# Reshaping an antibody against SUMO

The binder covers a largely acidic surface of small ubiquitin-related modifier (SUMO), where glutamate-rich loops and a short helix lie beside strands bearing hydrophobic side chains. It is an antibody Fv, made of heavy-chain and light-chain variable domains.

Target sequence: MSDTEAKPSTEDLGDKKEGEYIKLKVIGQDSSEIHFKVKMTTHLKKLKESYCQRQGVPMNSLRFLFEGQRITDNHTPKELGMEEEDVIEVYQEQTGGHSRI

Starting design: VH: EVQLLESGGGLVQPGGSLRLSCAASGFNFGFRTMSWVRQAPGKGLEWVSSITGLEAETYYADSVKGRFTISRDNSKNTLYLQMNSLRAEDTAVYYCARLKLLGKSFDYVFDVWGQGTTVTVSS VL: QAVLTQPASLSASPGASASLTCTLRSGFSVGGYVIYWYQQKPGSPPQYLLRYKNDAYKQQGSGVPSRFSGSKDASANAGILLISGLQSEDEADYYCMIRQGRNAVFGGGTKLTVL

Backbone model:
């Protein structure tokens, strides 16, 4: 009974204007999922901030990875080549030693 | 729109070498983990090798370690498989495949496949 | 080393159900693995269908009909692909797969014939 919530929540972080949107799955270390609808050209800073707010943790306490690569605040889904239903993995920021792997 | 197109298959003698190519289009190739999966005539699927995106970390099945080398050229959107010391049991259709992460703990699926290229190792 | 065993063939009538098993070698518990399923029609590459670990951790591939579902039989140490309401287009080879880290391990495949 690791996940008692059957439906992940979804947040729309994109502008309502014209443009291509995708749904991204943000998966925490506790296996919880939060889904975000983001515009392909929107900086992922808002996704990172919204996730941290929901988790009750500071922005700098978490790292966000796509295909093993750290997502910076200025990355966009378009420049990372993200597609519908892609996964962003979230880990605690490490204070030394092995921060990747 | 997402497409993978293999080439470079052919007939080769045991002990010989062959290099397979896979041209990718319609996605950001450099960020995606890519794989080779093979299928011998009338038999099932066998994972051969994988290579991660920007870090280019490589992984091999035991049956090919030391003989095969996976590589990629992200500037050309191309995946390669260098096959050396070929044996009769390497005869197969070789598929290029893209991996997609579905969850944590290496929850990857092969979500896009090419049509395959045939390698025949025979004297 | 983990090994997946599938029956070589299975036949079922249109409209019926087929239960395709994927048995994990003794010494490895099916409960700890995500079981992935692929369909392959003659002359074509495989296509992803679904994966199943448990009812809280499962996923249907894009466009895959809901009559395809995954489950497990813990007493048989097996993953199961259930295809209900069988149609003639379901005639194909079916492969299960698990992952051990970065490695992928496939079963030998089951040829499903729809009579």

Structures and binding outcomes alike are computed predictions, not measurements. Residues are numbered sequentially along each chain, and each variant is built from, and compared with, the best design so far.

## Heavy-chain F27Y/R98K/L101I and light-chain A56K

Problem: How do three conservative swaps and an added lysine affect binding?

Solution: The variant is expected to be a far weaker binder. Originally, heavy-chain Arg98 forms a salt bridge with target Glu83, and heavy-chain Leu101 rests against target Val87 and Glu89. The variant cannot be placed reliably, so the cause is unresolved.

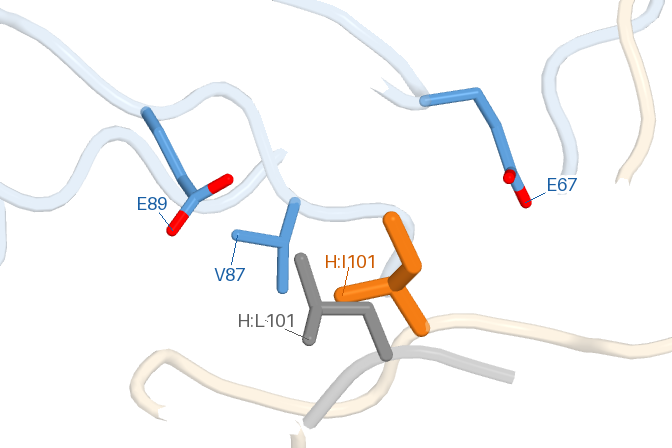
Heavy-chain L101I near target Val87 and Glu89, with the old side chain gray, the new one orange and target residues blue. The close-ups each come from a single predicted structure, whose polar contacts are dashed; the text goes by what most predictions agree on, which may be fewer bonds.

## Heavy-chain F27M/R32W/E55D/K104T

Problem: What follows from mutating all three heavy-chain binding loops?

Solution: The combination underperforms badly in silico, leaving no dependable binding geometry. Heavy-chain Arg32 normally forms salt bridges with target Glu67 and Asp86 and a hydrogen bond to the Gly81 backbone. Neutral tryptophan cannot pair with those charges, a plausible cause, though the other mutations may contribute.

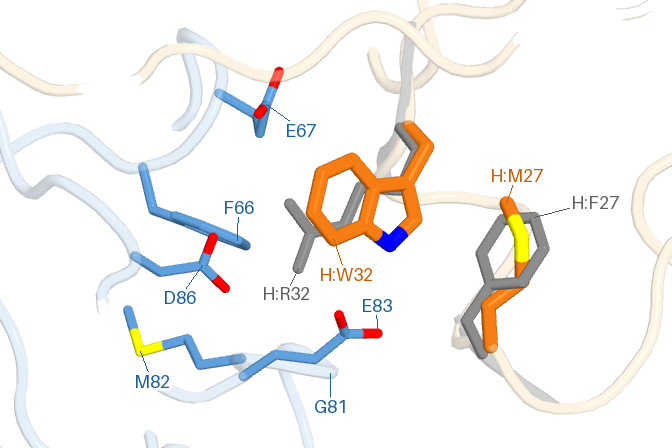
Heavy-chain R32W/F27M, laid onto the earlier pose, near target Glu67, Glu83 and Asp86.

## Heavy-chain F31Y/L99T/L101I/G103E

Problem: Do more polar side chains suit CDR-H1 and CDR-H3?

Solution: This set is predicted to impair binding severely. Beforehand, heavy-chain Phe31 lies against target Leu80, and heavy-chain Gly103 grazes target Ile27 and Val87. Glutamate may fit poorly beside those hydrophobic strand residues, but the new complex is too uncertain to tell.

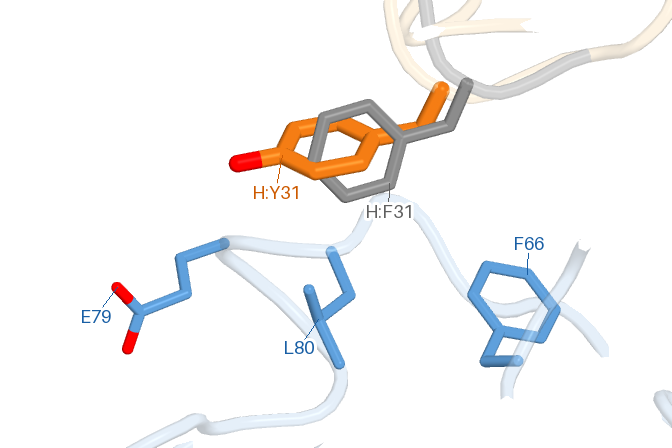
Heavy-chain F31Y near target Phe66, Glu79 and Leu80.

## Heavy-chain F31V/R32T/L101I/Y108W

Problem: What if CDR-H1 side chains shrink while CDR-H3 takes isoleucine and tryptophan?

Solution: A much weaker binder is expected, with no clear placement on SUMO. Threonine lacks the reach and charge of heavy-chain Arg32, and valine offers target Leu80 less surface than phenylalanine. L101I again comes with other mutations, so its own effect is unknown.

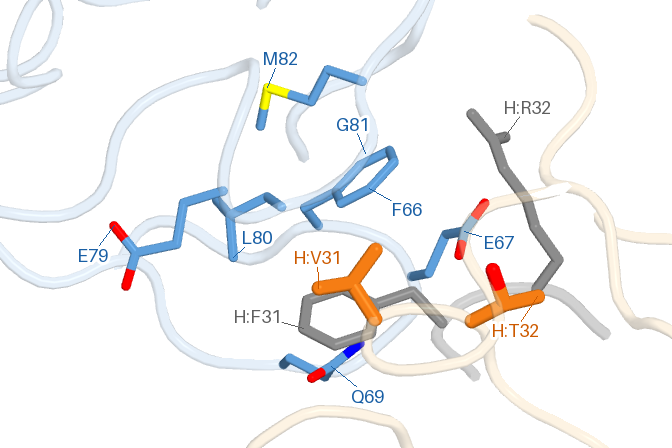
Heavy-chain R32T/F31V near target Glu67, Leu80 and Gly81.

## Heavy-chain N28V

Problem: What does exchanging an amide for a small hydrophobic group do in CDR-H1?

Solution: It is predicted to improve binding, and N28V is carried forward. Heavy-chain Asn28 hydrogen-bonds to the backbone of target Glu79 and sits against Gly81, whereas valine keeps only the Gly81 contact. Perhaps that hydrogen bond does not repay the cost of stripping water from the amide.

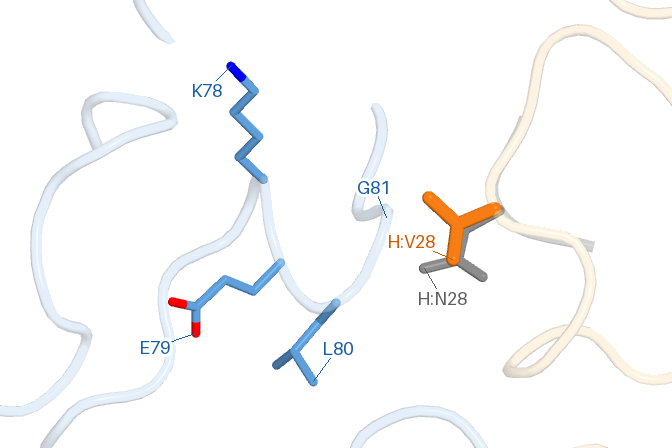
Heavy-chain N28V near target Glu79 and Gly81.

## Heavy-chain R32Y

Problem: How does tyrosine compare with arginine in CDR-H1?

Solution: This single mutation underperforms by a wide margin in silico, and no trustworthy complex emerges. The loss belongs to heavy-chain position 32 alone. Arginine's charge and flexible reach probably suit the site formed by target Glu67, Gly81 and Asp86 better than a neutral ring does.

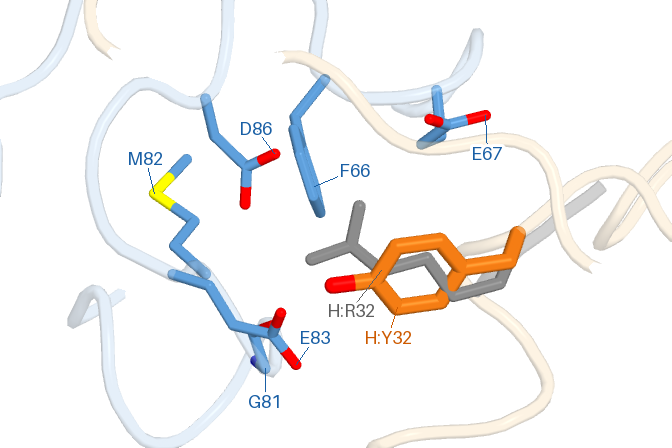
Heavy-chain R32Y, laid onto the earlier pose, near target Glu67, Gly81 and Asp86.

## Heavy-chain V28N/T33Y/E57D/K104F

Problem: What happens when asparagine returns alongside two aromatic rings and a shorter acid?

Solution: Predicted binding is about unchanged, so the variant is set aside. Heavy-chain Lys104 contacts target Ile27, while phenylalanine also reaches Gly28, Gln29, Glu89 and Tyr91. Heavy-chain Ser105 gains a backbone hydrogen bond to target Glu89, and heavy-chain Tyr33 bonds to the target Glu67 backbone. Undoing N28V may offset a gain from these contacts.

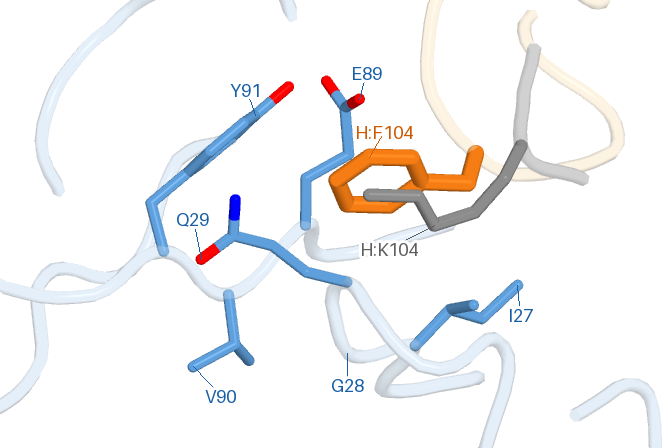
Heavy-chain K104F near target Ile27, Glu89 and Tyr91.

## Heavy-chain E55Y/K100H/L101N/K104T

Problem: How do three polar replacements in CDR-H3 fare with a tyrosine in CDR-H2?

Solution: They are predicted to impair binding greatly. Heavy-chain His100 lacks lysine's hydrogen bond to the target Glu84 backbone, and heavy-chain Asn101 only brushes target Val87 and Glu89, where leucine packs. Heavy-chain Thr33 also loses its bond to target Glu67. The grip seems to loosen on loops and strands together.

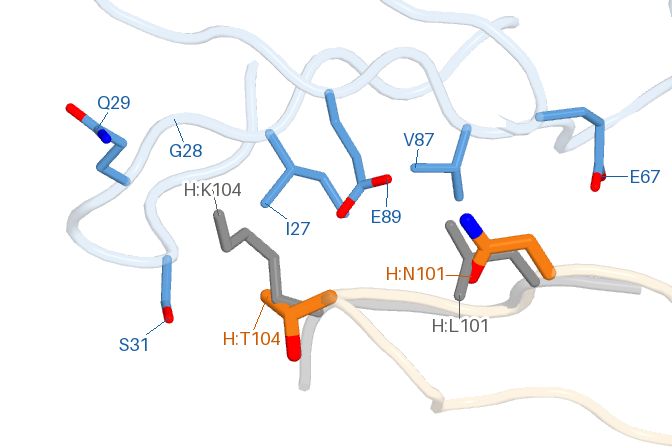
Heavy-chain K104T/L101N near target Ile27, Val87 and Glu89.

## Light-chain A56V

Problem: Does a larger side chain in CDR-L2 matter?

Solution: The variant performs about the same in silico and is not kept. Light-chain Ala56 has no consistent partner, and valine merely skims target Glu5, probably too lightly to matter. The bond between heavy-chain Thr33 and target Glu67 disappears without evident cost.

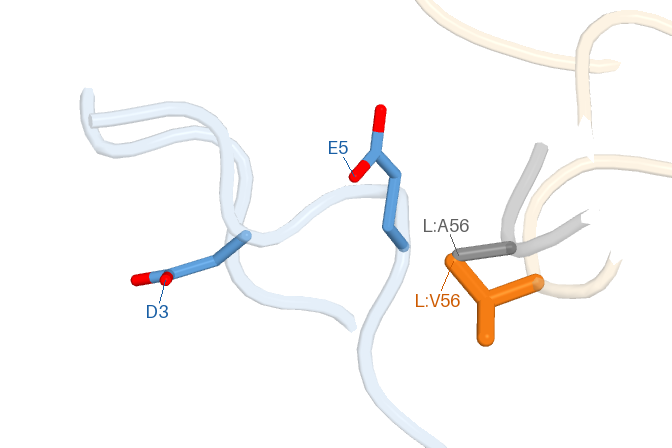
Light-chain A56V near target Asp3 and Glu5.

## Heavy-chain K100R and light-chain A56S

Problem: What comes of arginine in CDR-H3 with serine in CDR-L2?

Solution: Expected binding stays level, and the pair is not adopted. Heavy-chain Arg100 retains the bond to the target Glu84 backbone and adds salt bridges with Glu83 and Asp86, while light-chain Ser56 stays unengaged. Extra charge pairs may bring little when water already solvates those groups well.

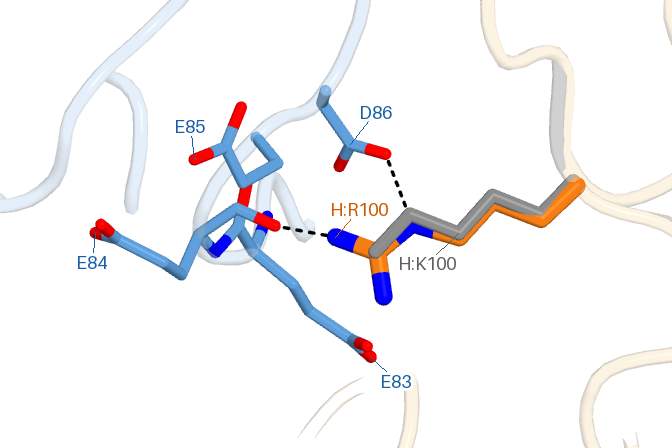
Heavy-chain K100R near target Glu83, Glu84 and Asp86.

## Heavy-chain T33V

Problem: What if a methyl group replaces threonine's hydroxyl?

Solution: Little changes in predicted binding, and threonine stays. Valine gives up the hydrogen bond to target Glu67, heavy-chain Arg32 loses its salt bridge to the same residue, and heavy-chain Lys100 gains contact with target Glu85. The value of Arg32 therefore seems to extend beyond its Glu67 pairing.

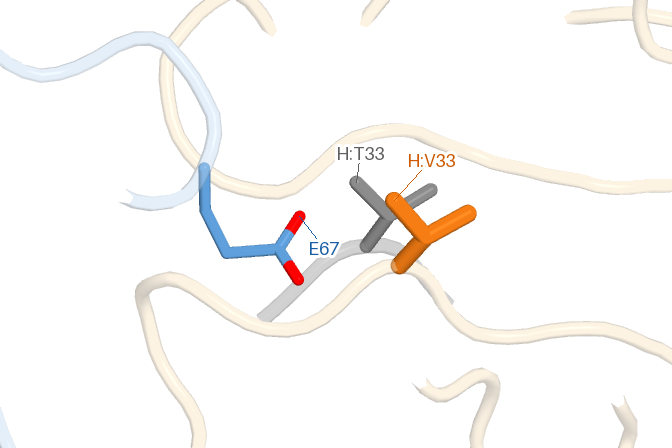
Heavy-chain T33V near target Glu67.

## Heavy-chain V28I/L54I/L102Y/K104I

Problem: How does the interface respond to three isoleucines and a tyrosine?

Solution: The result is expected to be a far weaker binder. All four original residues touch SUMO, including heavy-chain Leu54 against target Gln69 and heavy-chain Leu102, whose backbone bonds to target Lys25. Altered branching or bulk could disturb the fit, but there is no reliable structure to explain the loss.

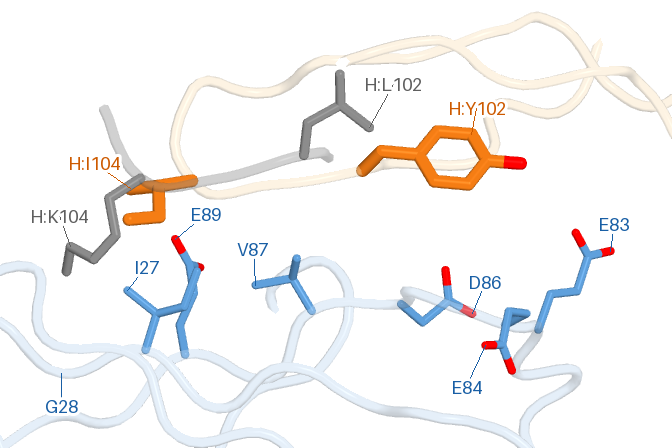
Heavy-chain K104I/L102Y near target Ile27, Val87 and Glu89.

## Heavy-chain A56V

Problem: What does enlarging an alanine do in CDR-H2?

Solution: The variant roughly ties the best design so far in silico and is dropped. Neither side chain makes lasting contact with SUMO, which probably explains the indifference.

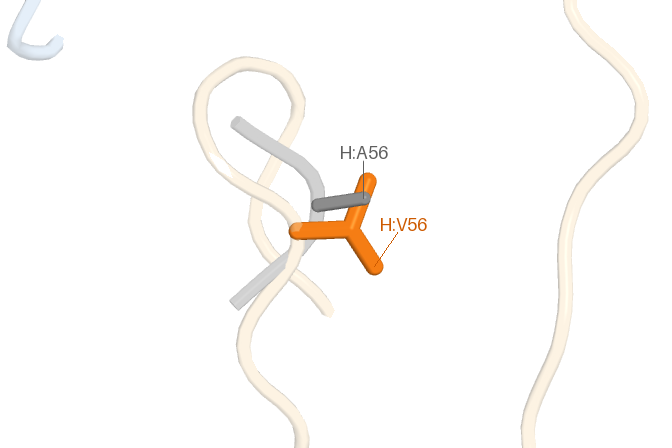
Heavy-chain A56V, with no target residue close enough to draw.

## Heavy-chain F31M/K104F

Problem: What if CDR-H1 gives up a phenylalanine and CDR-H3 receives one?

Solution: The pair outperforms in silico, and both mutations are carried forward. Heavy-chain Met31 keeps contact with target Gln69 and trades Leu80 for Phe66. Heavy-chain Phe104 again spreads from target Ile27 across Gly28, Gln29, Glu89 and Tyr91, and the heavy-chain Ser105 backbone bonds to target Glu89. A flat ring plausibly covers these strands better than lysine, although neither mutation is tested alone.

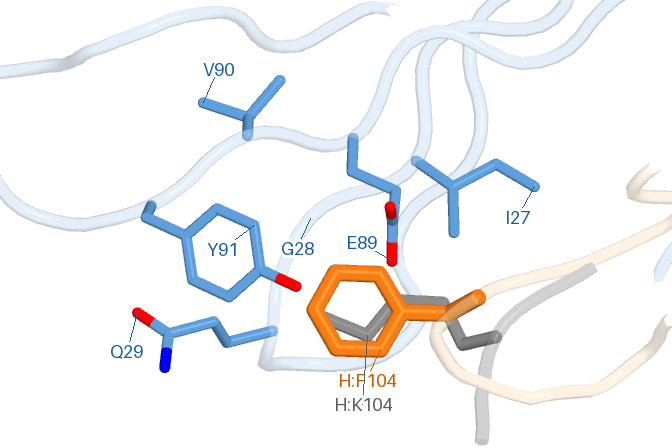
Heavy-chain K104F near target Ile27, Gln29 and Tyr91.

## Heavy-chain F27Q/K100Y/S105F and light-chain K58D

Problem: What is the effect of redistributing aromatic rings and replacing two lysines?

Solution: These mutations are predicted to impair binding sharply, leaving the binder's position uncertain. In the best design so far, heavy-chain Lys100 bonds to the target Glu84 backbone and forms a salt bridge with Asp86. Losing positive charge against this acidic surface is one possible explanation.

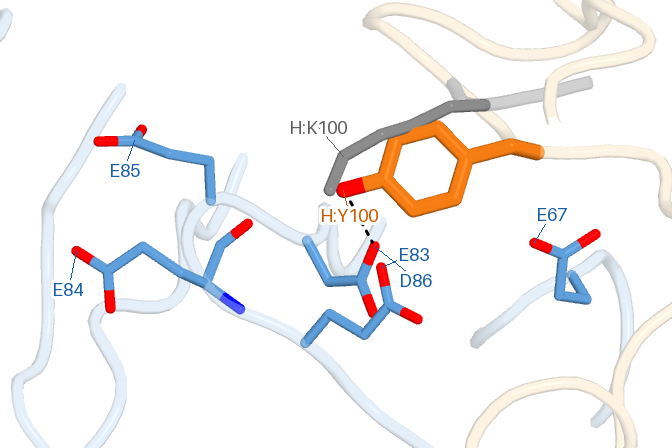
Heavy-chain K100Y near target Glu84 and Asp86.

## Heavy-chain G30R/S105G and light-chain A56S/R102Y

Problem: How does a set that adds a heavy-chain arginine and removes a light-chain one fare?

Solution: A stronger binder is expected, and all four mutations are carried forward. Unlike glycine, heavy-chain Arg30 hydrogen-bonds to the target Glu79 backbone, while heavy-chain Gly105 preserves the backbone bond to target Glu89. Light-chain Ser56 loses alanine's contact with target Asp3, and light-chain position 102 remains unengaged. The new arginine bond may help, but its share cannot be separated.

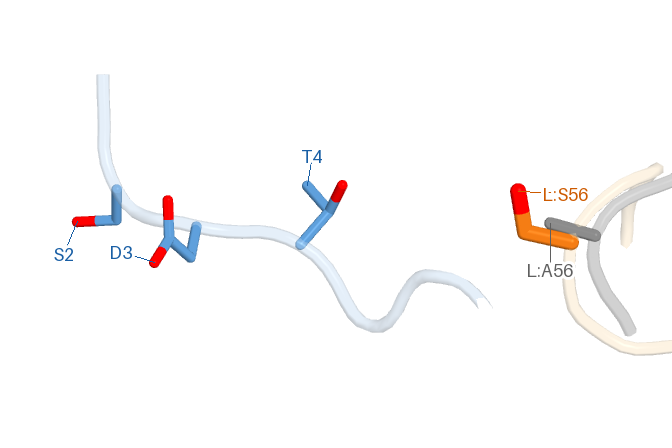
Light-chain A56S near target Ser2, Asp3 and Thr4.

## Heavy-chain F27N/V28L/M31Q/T33S

Problem: What do two amides, a leucine and a serine bring to CDR-H1?

Solution: The variant underperforms in silico. Heavy-chain Asn27 and Gln31 gain hydrogen bonds to target Glu83 and Gln69 respectively, and heavy-chain Leu28 spreads over target Glu79 and Leu80. However, heavy-chain Arg30 loses its bond to target Glu79, and methionine's contact with target Phe66 is gone. These losses may outweigh the additions.

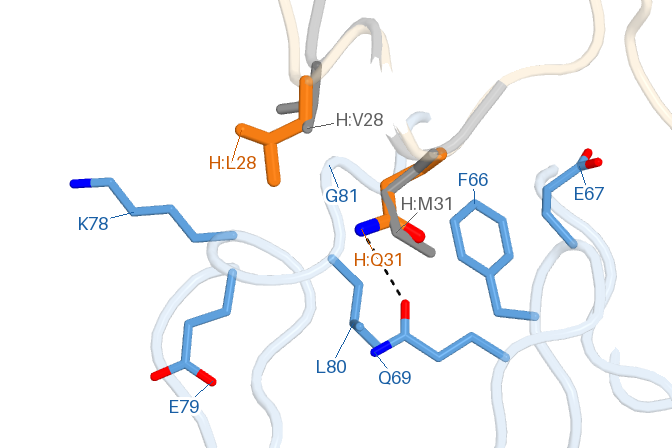
Heavy-chain M31Q/V28L near target Phe66, Gln69 and Leu80.

## Heavy-chain R32L/L54M/F104Y/G105R

Problem: What if arginine leaves CDR-H1 and appears in CDR-H3, alongside two conservative swaps?

Solution: Binding is predicted to be far weaker, with no credible arrangement of the complex. Leucine cannot make the polar contacts of heavy-chain Arg32, the likeliest cause given R32Y. The mutations facing target Gln69 and Glu89 may also contribute.

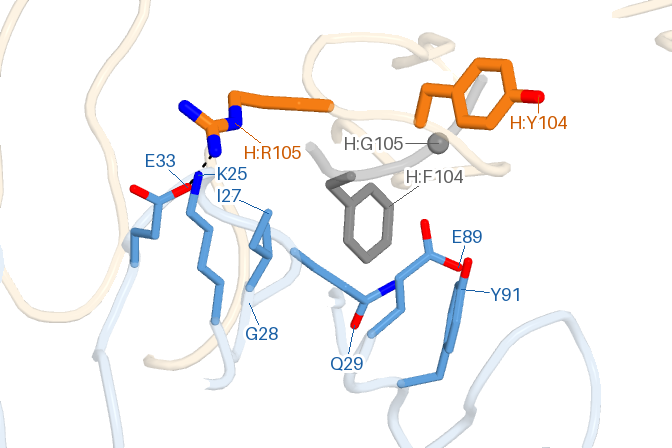
Heavy-chain F104Y/G105R near target Ile27, Glu89 and Tyr91.

## Heavy-chain N28V/G30R/F31M/K104F/S105G and light-chain A56S/R102Y

The best design overall carries these mutations. It is expected to be a far stronger binder than the start, and its interface is modelled with confidence.

Final design: VH: EVQLLESGGGLVQPGGSLRLSCAASGFVFRMRTMSWVRQAPGKGLEWVSSITGLEAETYYADSVKGRFTISRDNSKNTLYLQMNSLRAEDTAVYYCARLKLLGFGFDYVFDVWGQGTTVTVSS VL: QAVLTQPASLSASPGASASLTCTLRSGFSVGGYVIYWYQQKPGSPPQYLLRYKNDSYKQQGSGVPSRFSGSKDASANAGILLISGLQSEDEADYYCMIRQGYNAVFGGGTKLTVL

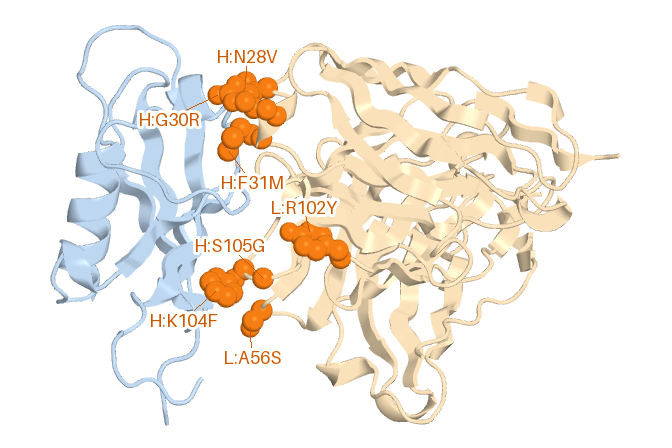
The final complex, with the target pale blue, the binder pale orange and side chains that differ from the start as orange spheres.

## What this target wants

The predictions favor heavy-chain positive charges facing SUMO's acidic loops: Arg32 at target Glu67 and Asp86, Arg98 at target Glu83, and Lys100 along target Glu84 to Asp86. The evidence is firmest for Arg32.

Around them, the favored heavy-chain side chains are nonpolar: compact Val28 on target Gly81, flexible Met31 by target Phe66 and Leu80, Leu54 on target Gln69, Leu101 on target Val87, and aromatic Phe104 across target Ile27 and Tyr91. Hydrogen bonds from heavy-chain Arg30 and the backbones of Leu102 and Gly105 complete the interface. Most of these preferences rest on combined mutations.

The predictions argue against replacing heavy-chain Arg32 and, less directly, against removing the charge of Lys100 or altering Leu101 in the same chain. They also caution against adding hydrogen bonds or salt bridges for their own sake, since these do not reliably improve predicted binding.